# Editing a minibinder against a YbjN domain-containing protein

The target, a YbjN domain-containing protein from *Rhodopirellula baltica*: MEPFVPAIWNVLHDGGIQRIEGTIPGDIHVHVSIEYLRERFGDEGDTIIVTLFDCDVFSHRLNNAEHAVSDLTAIANESLTILSTEMEGPLCRVFTGVGVLEVRCDGGAISLDSGRNVSLEELISVAEAYLDEWELRSKSSR

The starting binder, 81 residues long: MKEEIFDILKDKVDEKFLEYPRHTIVTGESPEDLSHDSFEKGYIKLLAEIAEEMVDKGYDETVIEEVMPEVLEEFRKRFFR

A model of the two together, with the target as the first chain:
């Protein structure tokens, strides 16, 4: 089983970072737009929220840039796409296609913008159900 | 012949593509050549790879090149909208 925080980012693959709130050091709330998953919950709203506890690193470095950006509003304005993750020691590296988002924190949680808490297991199950449905559509498409 | 090649290409790409999202979402691992790609970009790469394999097996390259964008458009309609 993957460590919890990287697993959160992995299940949100192709999600767009829409808004980031919080403080560094401190708790950070990342609002992720990922329609094909979010719409399956039924609750009013458009985003899945990742809460990262006690972050002391949250920065993004564009592929050819010498310096990372740590200003949360600036990072959110990049409209980054969540792709893949890897761990470099305690540092979670999230690849965004245009750069790497680096995160170090003491855990995370998932909720909907409706206020509903969601477990990682539930989110993975919803994502797998979507892929099962896609597989069926692919086989019946002619 | 064009419709037959479309069906074959789409079925081959779709079959191989399905494994990619499941690995990405559950484990964070992808085939190494797709590990940092969006699902759409990954589909495009697989489509190109399989189209090349079909040309190597004797399928008409001109027809394959003509149907490739149609296969991609069908994926776009099904996967993310």

The site centred on a target helix bearing Y130, L131, W134, E135 and S138. Binder helices 1 and 3 and the C-terminal tail lay against it, while the loop leading into helix 2 reached target H13, D14, S84 and F95. All structures and outcomes here were computed, and none was measured in a laboratory.

Each round edited the best design so far, called the reference, and was compared with it. Residues belong to the binder unless assigned to the target.

## Helices 1 and 3 along the target helix

Round 1 made D7N and D14N in helix 1. D7 had no steady contact, while D14 packed against target W134 and S138 and hydrogen-bonded to the latter. The variant ranked higher and became the reference. N7 remained free, and N14 kept the packing without the hydrogen bond; R78 also lost its packing against target W134. The contacts do not explain the gain, though shedding negative charge may have suited this acidic target.

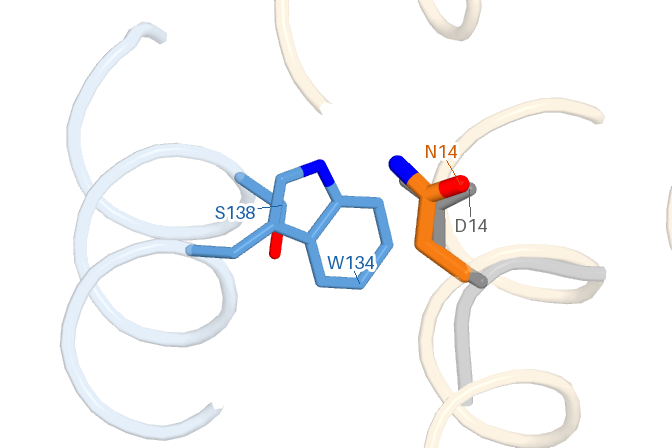
D14N beside target W134 and S138, with the old side chain gray, the new one orange and target residues blue. These views use one predicted model apiece and draw its polar contacts as dashes; some don't hold up in repeat predictions, and the text doesn't count them.

Round 2 combined R22E in helix 1 with D37N in the loop. R22 had formed salt bridges with target D132 and E135 and lain against L131, and the backbone of D37 had hydrogen-bonded to target H13. Predicted binding was far weaker, and the model could not place the binder reliably. Putting a carboxylate opposite acidic residues probably turned attraction into repulsion, although D37N may have contributed.

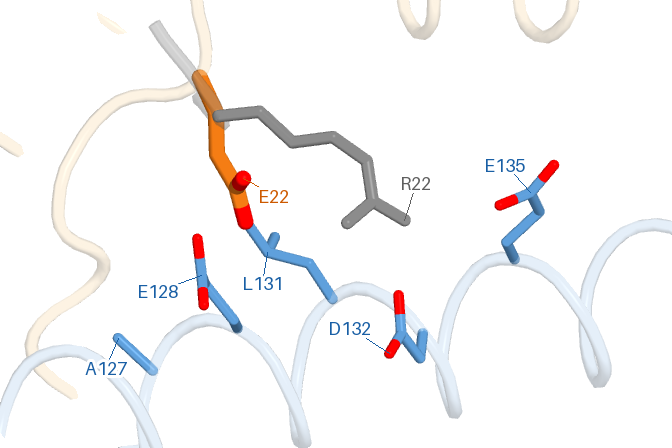
R22E laid onto the earlier pose, near target L131, D132 and E135.

Round 3 shortened side chains with I25A and R78S. I25 had packed against target V11 and A127. R78, in helix 3, had hydrogen-bonded to target S141 and made backbone bonds with Y130 and R137. The pair was predicted to be beneficial and was carried forward. A25 only grazed target I124, A127 and E128, while S78 hydrogen-bonded to target W134 and kept the backbone bond with R137. Y20 gained packing against target H13 as T24 lost it. Smaller side chains may have let the helices settle differently, but neither edit was tested alone.

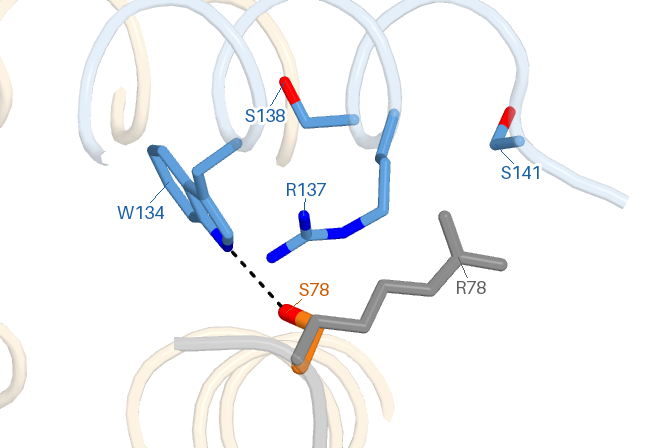
R78S among target W134, R137, S138 and S141.

Round 4 paired R22E with A25G. R22 still bridged target D132 and E135, and A25 lay lightly against the target helix. The variant ranked far lower, with no dependable binding arrangement. Glycine can destabilize a helix, but the recurrence of this result with R22E pointed to the charge reversal.

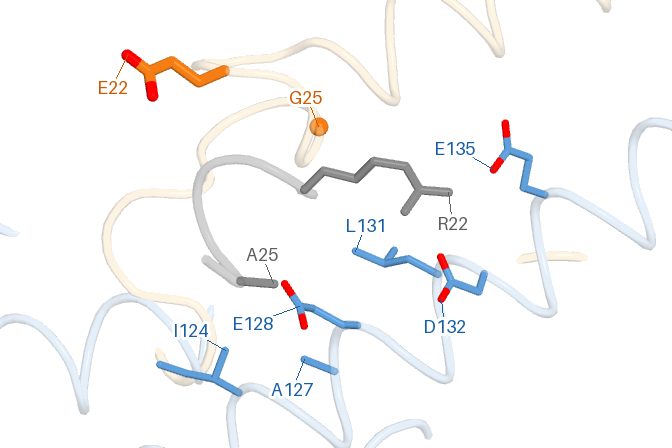
R22E and A25G laid onto the earlier pose, near target I124, A127, E128, L131, D132 and E135.

Round 5 tried R22H and E29G, replacing the bridging arginine and a loop glutamate that lay against the like-charged target E2. The modelled interaction got weaker. H22 merely brushed target H13, G29 scarcely reached target E2, and T24 and G28 lost their contacts with target N10. Histidine is shorter than arginine and mostly neutral, so losing the salt bridges probably outweighed any relief of repulsion at position 29.

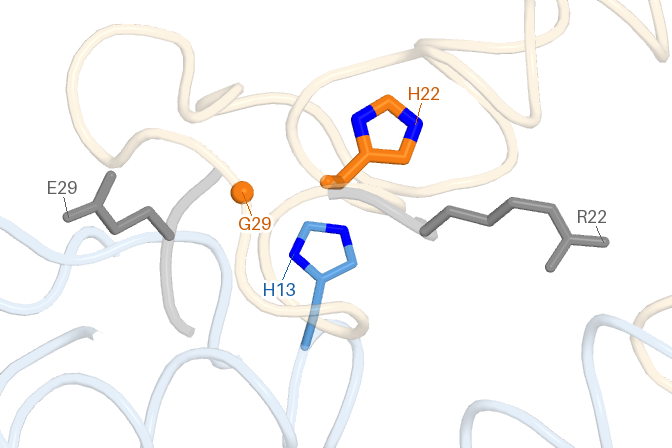
R22H and E29G near target H13, with the old binder laid onto the new pose.

## The loop, helix 2 and the tail

Round 6 made F39Y and R81F. F39, in helix 2, had packed against target H13 and D14 and made a backbone hydrogen bond with the latter. The terminal R81 had sat near the like-charged target R137. Predicted binding fell sharply, and the binder's position became uncertain. The added hydroxyl may have crowded the space around F39, but the effect could not be separated from that of R81F.

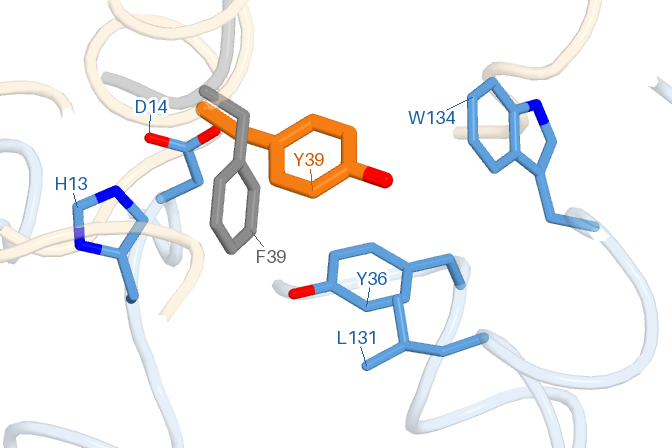
F39Y laid onto the earlier pose, near target H13, D14 and Y36.

Round 7 introduced T24R and E40W. T24, in helix 1, had rested against target N10, while E40, in helix 2, had only skimmed target D14. The edits were predicted to be strongly deleterious, leaving no trustworthy model of the complex. Either large side chain could have obstructed the fit.

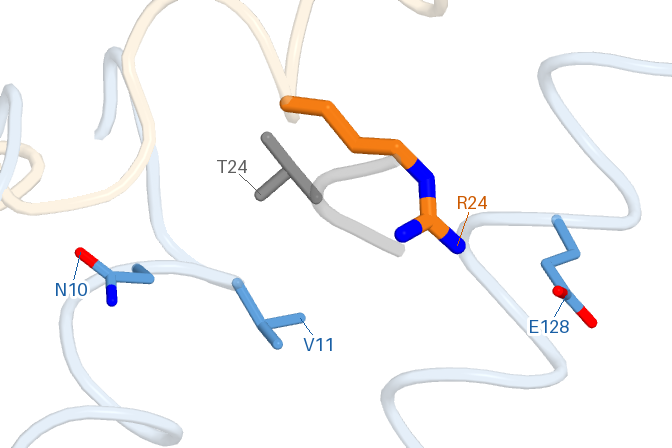
T24R laid onto the earlier pose, near target N10, V11 and E128.

Round 8 combined S38D with F79H. S38 had lain just within reach of target H13, D14 and L83. In the tail, F79 had packed against target Y130, L131 and W134, with a backbone bond to Y130. This design ranked far lower and could not be docked with confidence. A polar ring probably suited that hydrophobic patch poorly, and the new aspartate may also have repelled target D14.

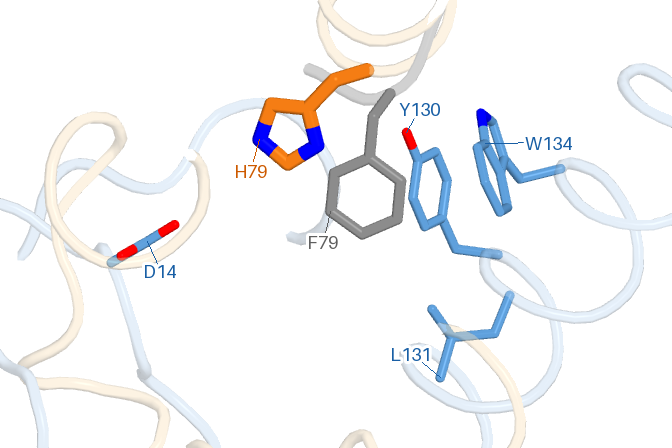
F79H laid onto the earlier pose, near target D14, Y130, L131 and W134.

Round 9 made H36W and F79E. H36, in the loop, had hydrogen-bonded to target S84 and packed against F95, while F79 occupied the hydrophobic patch. The modelled interaction got much weaker, and no clear pose emerged. Burying a carboxylate among nonpolar groups is costly, which made F79E a likely cause, though the bulky tryptophan could share the blame.

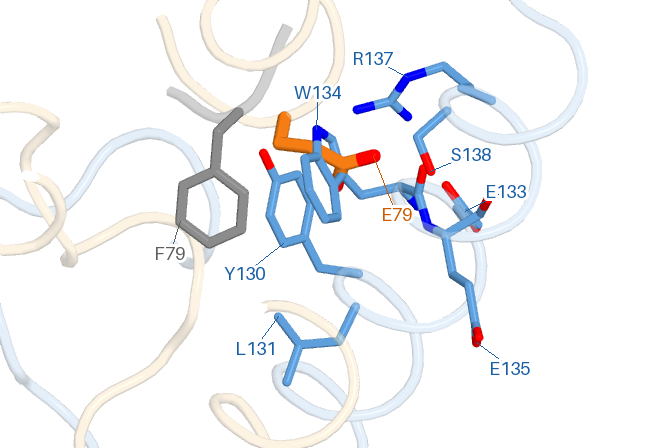
F79E laid onto the earlier pose, near target Y130, L131, W134 and E135.

Round 10 tested D37T and S78M. D37 had bonded to target H13 through its backbone, and S78 had hydrogen-bonded to target W134 and R137. Predicted binding was weaker. T37 preserved its backbone bond. M78 kept the bond with target R137 and packed against it, but lost the one to W134. That loss suggested a preference for a small polar residue at 78, consistent with round 3.

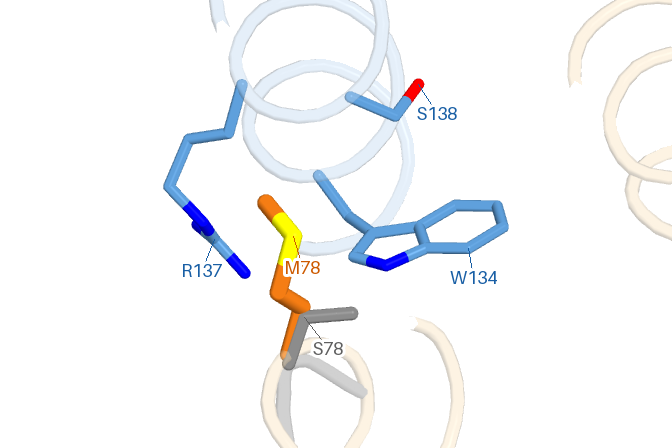
S78M beside target W134, R137 and S138.

Round 11 brought together D37M, E70L and F80G. D37 had its backbone bond to target H13, E70 in helix 3 had no steady contact, and F80 packed against target D14. The variant ranked higher and became the reference. M37 retained the bond, L70 stayed clear of the target, and G80 took up a backbone bond with target Y130 as F79 lost its own. D11 gained a salt bridge with target R142, while S78 lost its bond with target R137. Glycine may have let the tail rearrange, and the removal of acidic side chains may have helped, but no edit was isolated.

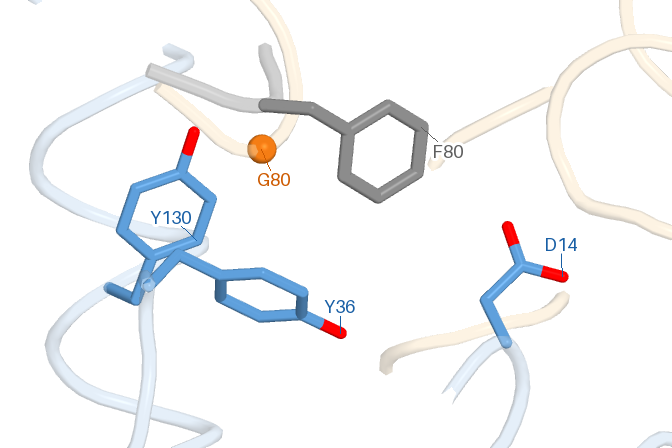
F80G near target D14, Y36 and Y130.

## Helix 1 and its surroundings

Round 12 made T27K in helix 1 and E65R in helix 3, where neither original residue had steadily touched the target. Predicted binding was far weaker, with no reliable placement of the binder. The contacts offered no explanation. The result did show that adding positive charge was no general remedy against this acidic target.

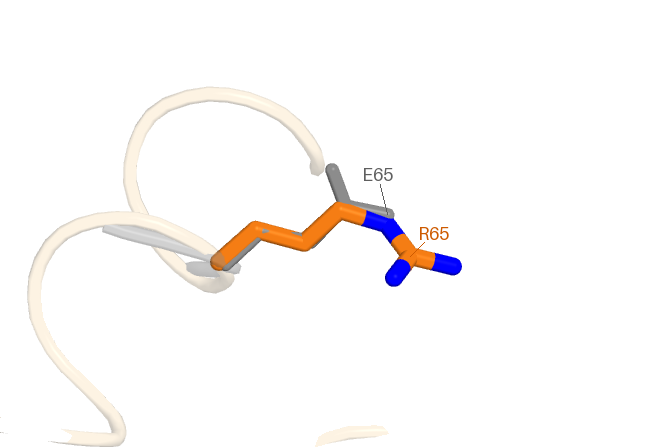
E65R laid onto the earlier pose, with no target residue close enough to be drawn.

Round 13 combined L18M and V26F in helix 1. L18 had packed against target L131, W134 and E135, and V26 had grazed target I124 and E128. The design ranked lower. M18 kept the same partners, F26 pressed against target I124, A127 and E128, and F39 gained packing with target Y36. However, Y20 lost its packing with target H13, and T24 and G28 lost their contacts with target N10. The larger ring may have shifted the helix, gaining local contact at the expense of its neighbours.

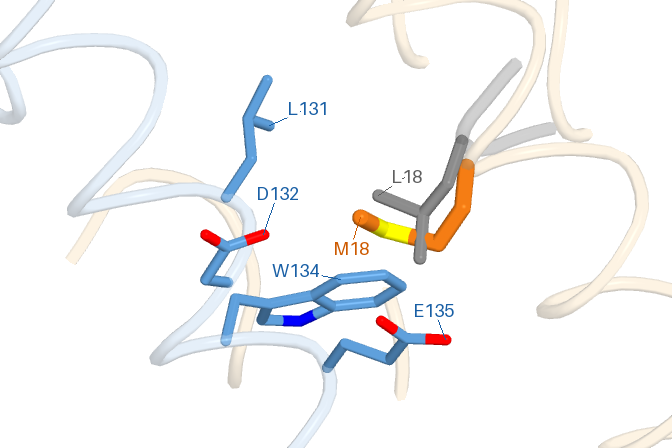
L18M beside target L131, D132, W134 and E135.

Round 14 tried K10H, K12R and H36G. K10 had hydrogen-bonded to target S141 and the backbone of S138, and K12 had no steady partner. H36 had bonded to target S84 through both backbone and side chain and packed against F95. The combination was predicted to be about neutral, and the reference was kept. H10 packed against target S138 and R142, R12 remained free, and G36 retained only the backbone bond. Y20 lost its contacts with target H13. The side chains of K10 and H36 thus appeared replaceable, although gains and losses could have cancelled.

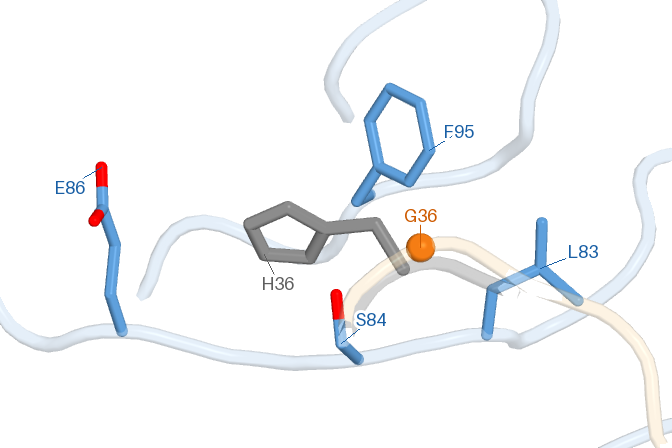
H36G near target L83, S84, E86 and F95.

## Packing around target H13 and W134

Round 15 made E29D and F39M. E29 had only just reached target N10, while F39 lay against target H13 and D14. The modelled interaction got weaker. D29 had no steady contact, and M39 kept both the packing partners and the backbone bond. A flexible chain may have covered this surface less well than a flat ring.

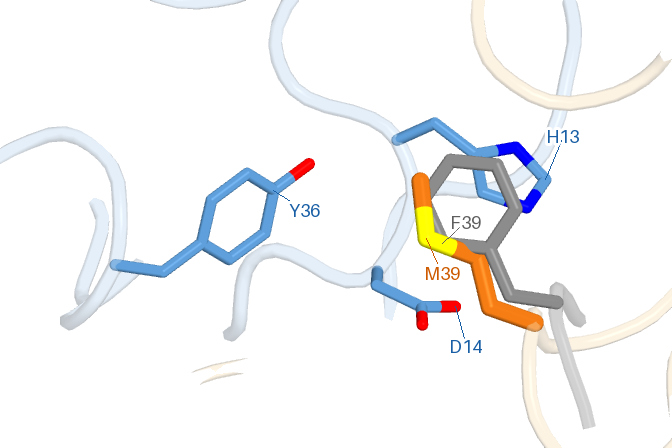
F39M beside target H13, D14 and Y36.

Round 16 paired L18Y with G80S. L18 had nestled against target L131, W134 and E135, and the backbone of G80 had bonded to target Y130. The pair was predicted to be severely deleterious, and the binder found no convincing position. Tyrosine may have been too bulky for the leucine's space. Serine might also have restricted the rearranged tail, though size alone was an unlikely problem there, since phenylalanine had fitted earlier.

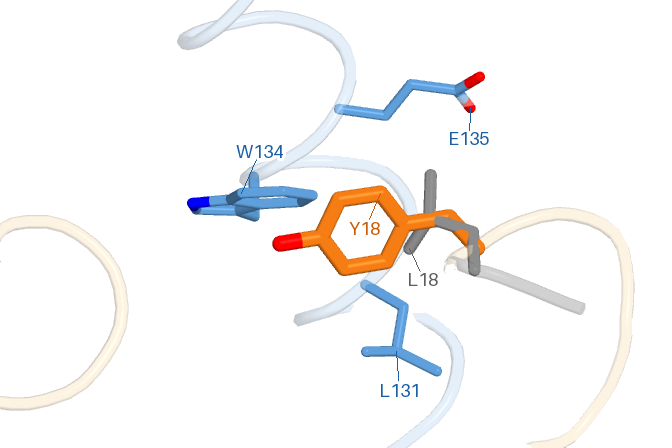
L18Y laid onto the earlier pose, near target L131, W134 and E135.

Round 17 combined H36N and F39L, changing the histidine that met target S84 and F95 and the ring that covered target H13 and D14. Predicted binding was weaker. N36 still hydrogen-bonded to target S84 but lost the backbone bond and the packing with F95, while L39 kept the old partners. Since glycine had been tolerated at 36 and F39M had also accompanied a decline, loss of the ring at 39 seemed the likelier cause.

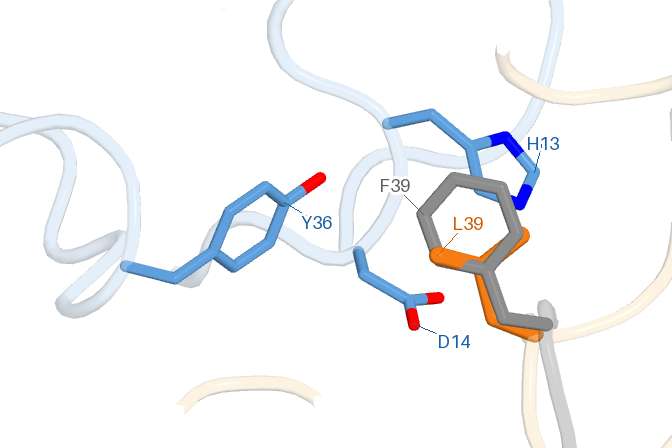
F39L beside target H13, D14 and Y36.

Round 18 made G28Y and F79L. The loop residue G28 had formed a backbone hydrogen bond with target N10, and F79 had packed against target Y130, L131 and W134. The variant ranked far lower, and its pose was unresolved. Hydrophobicity without an aromatic ring may have been insufficient at 79, but replacing the glycine could equally have distorted the loop.

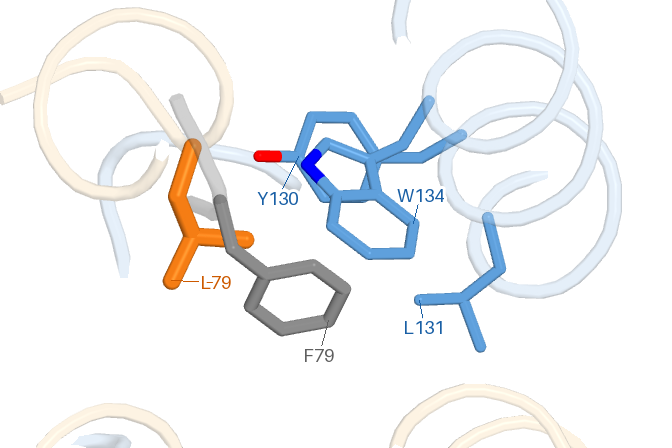
F79L near target Y130, L131 and W134.

## The resulting complex

The best design overall came from round 11 and carried D7N, D14N, I25A, D37M, E70L, R78S and F80G. It ranked far higher than the start, with a confidently predicted interface.

Its sequence: MKEEIFNILKDKVNEKFLEYPRHTAVTGESPEDLSHMSFEKGYIKLLAEIAEEMVDKGYDETVIEEVMPLVLEEFRKSFGR

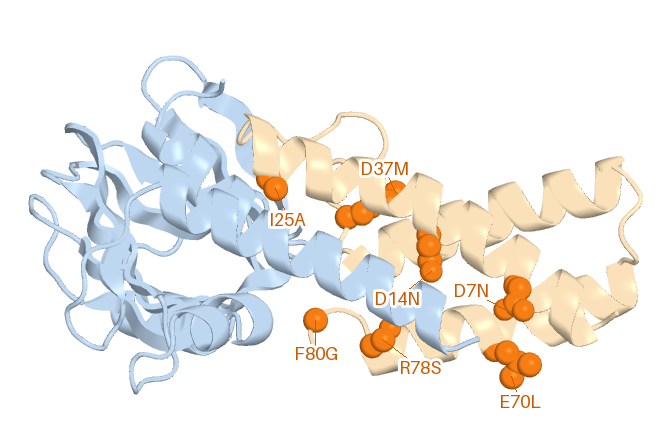
The whole final complex, with the target pale blue, the binder pale orange and side chains that differ from the start as orange spheres.

## What this target wants from a binder

The predictions favored a hydrophobic cluster around target Y130, L131 and W134, supplied by F17, L18, P21, F75 and F79. Beside it they favored arginine at 22, pairing with target D132 and E135, and phenylalanine at 39, covering target H13 and D14. Every variant that replaced L18, R22, F39 or F79 ranked lower, although each also carried another edit.

Around this core, the favored design had small residues at 25, 78 and 80, with S78 hydrogen-bonding to target W134, and uncharged replacements for the acids at 7, 14, 37 and 70. Backbone hydrogen bonds from positions 28, 36, 37, 39 and 80 helped define the pose, and the side chain at 36 appeared dispensable.

The predictions argued most strongly against an acid at 22 and polar or charged residues at 79. More tentatively, they disfavored added bulk at 18, 24, 26 and 28, and positive charge added away from any acidic partner.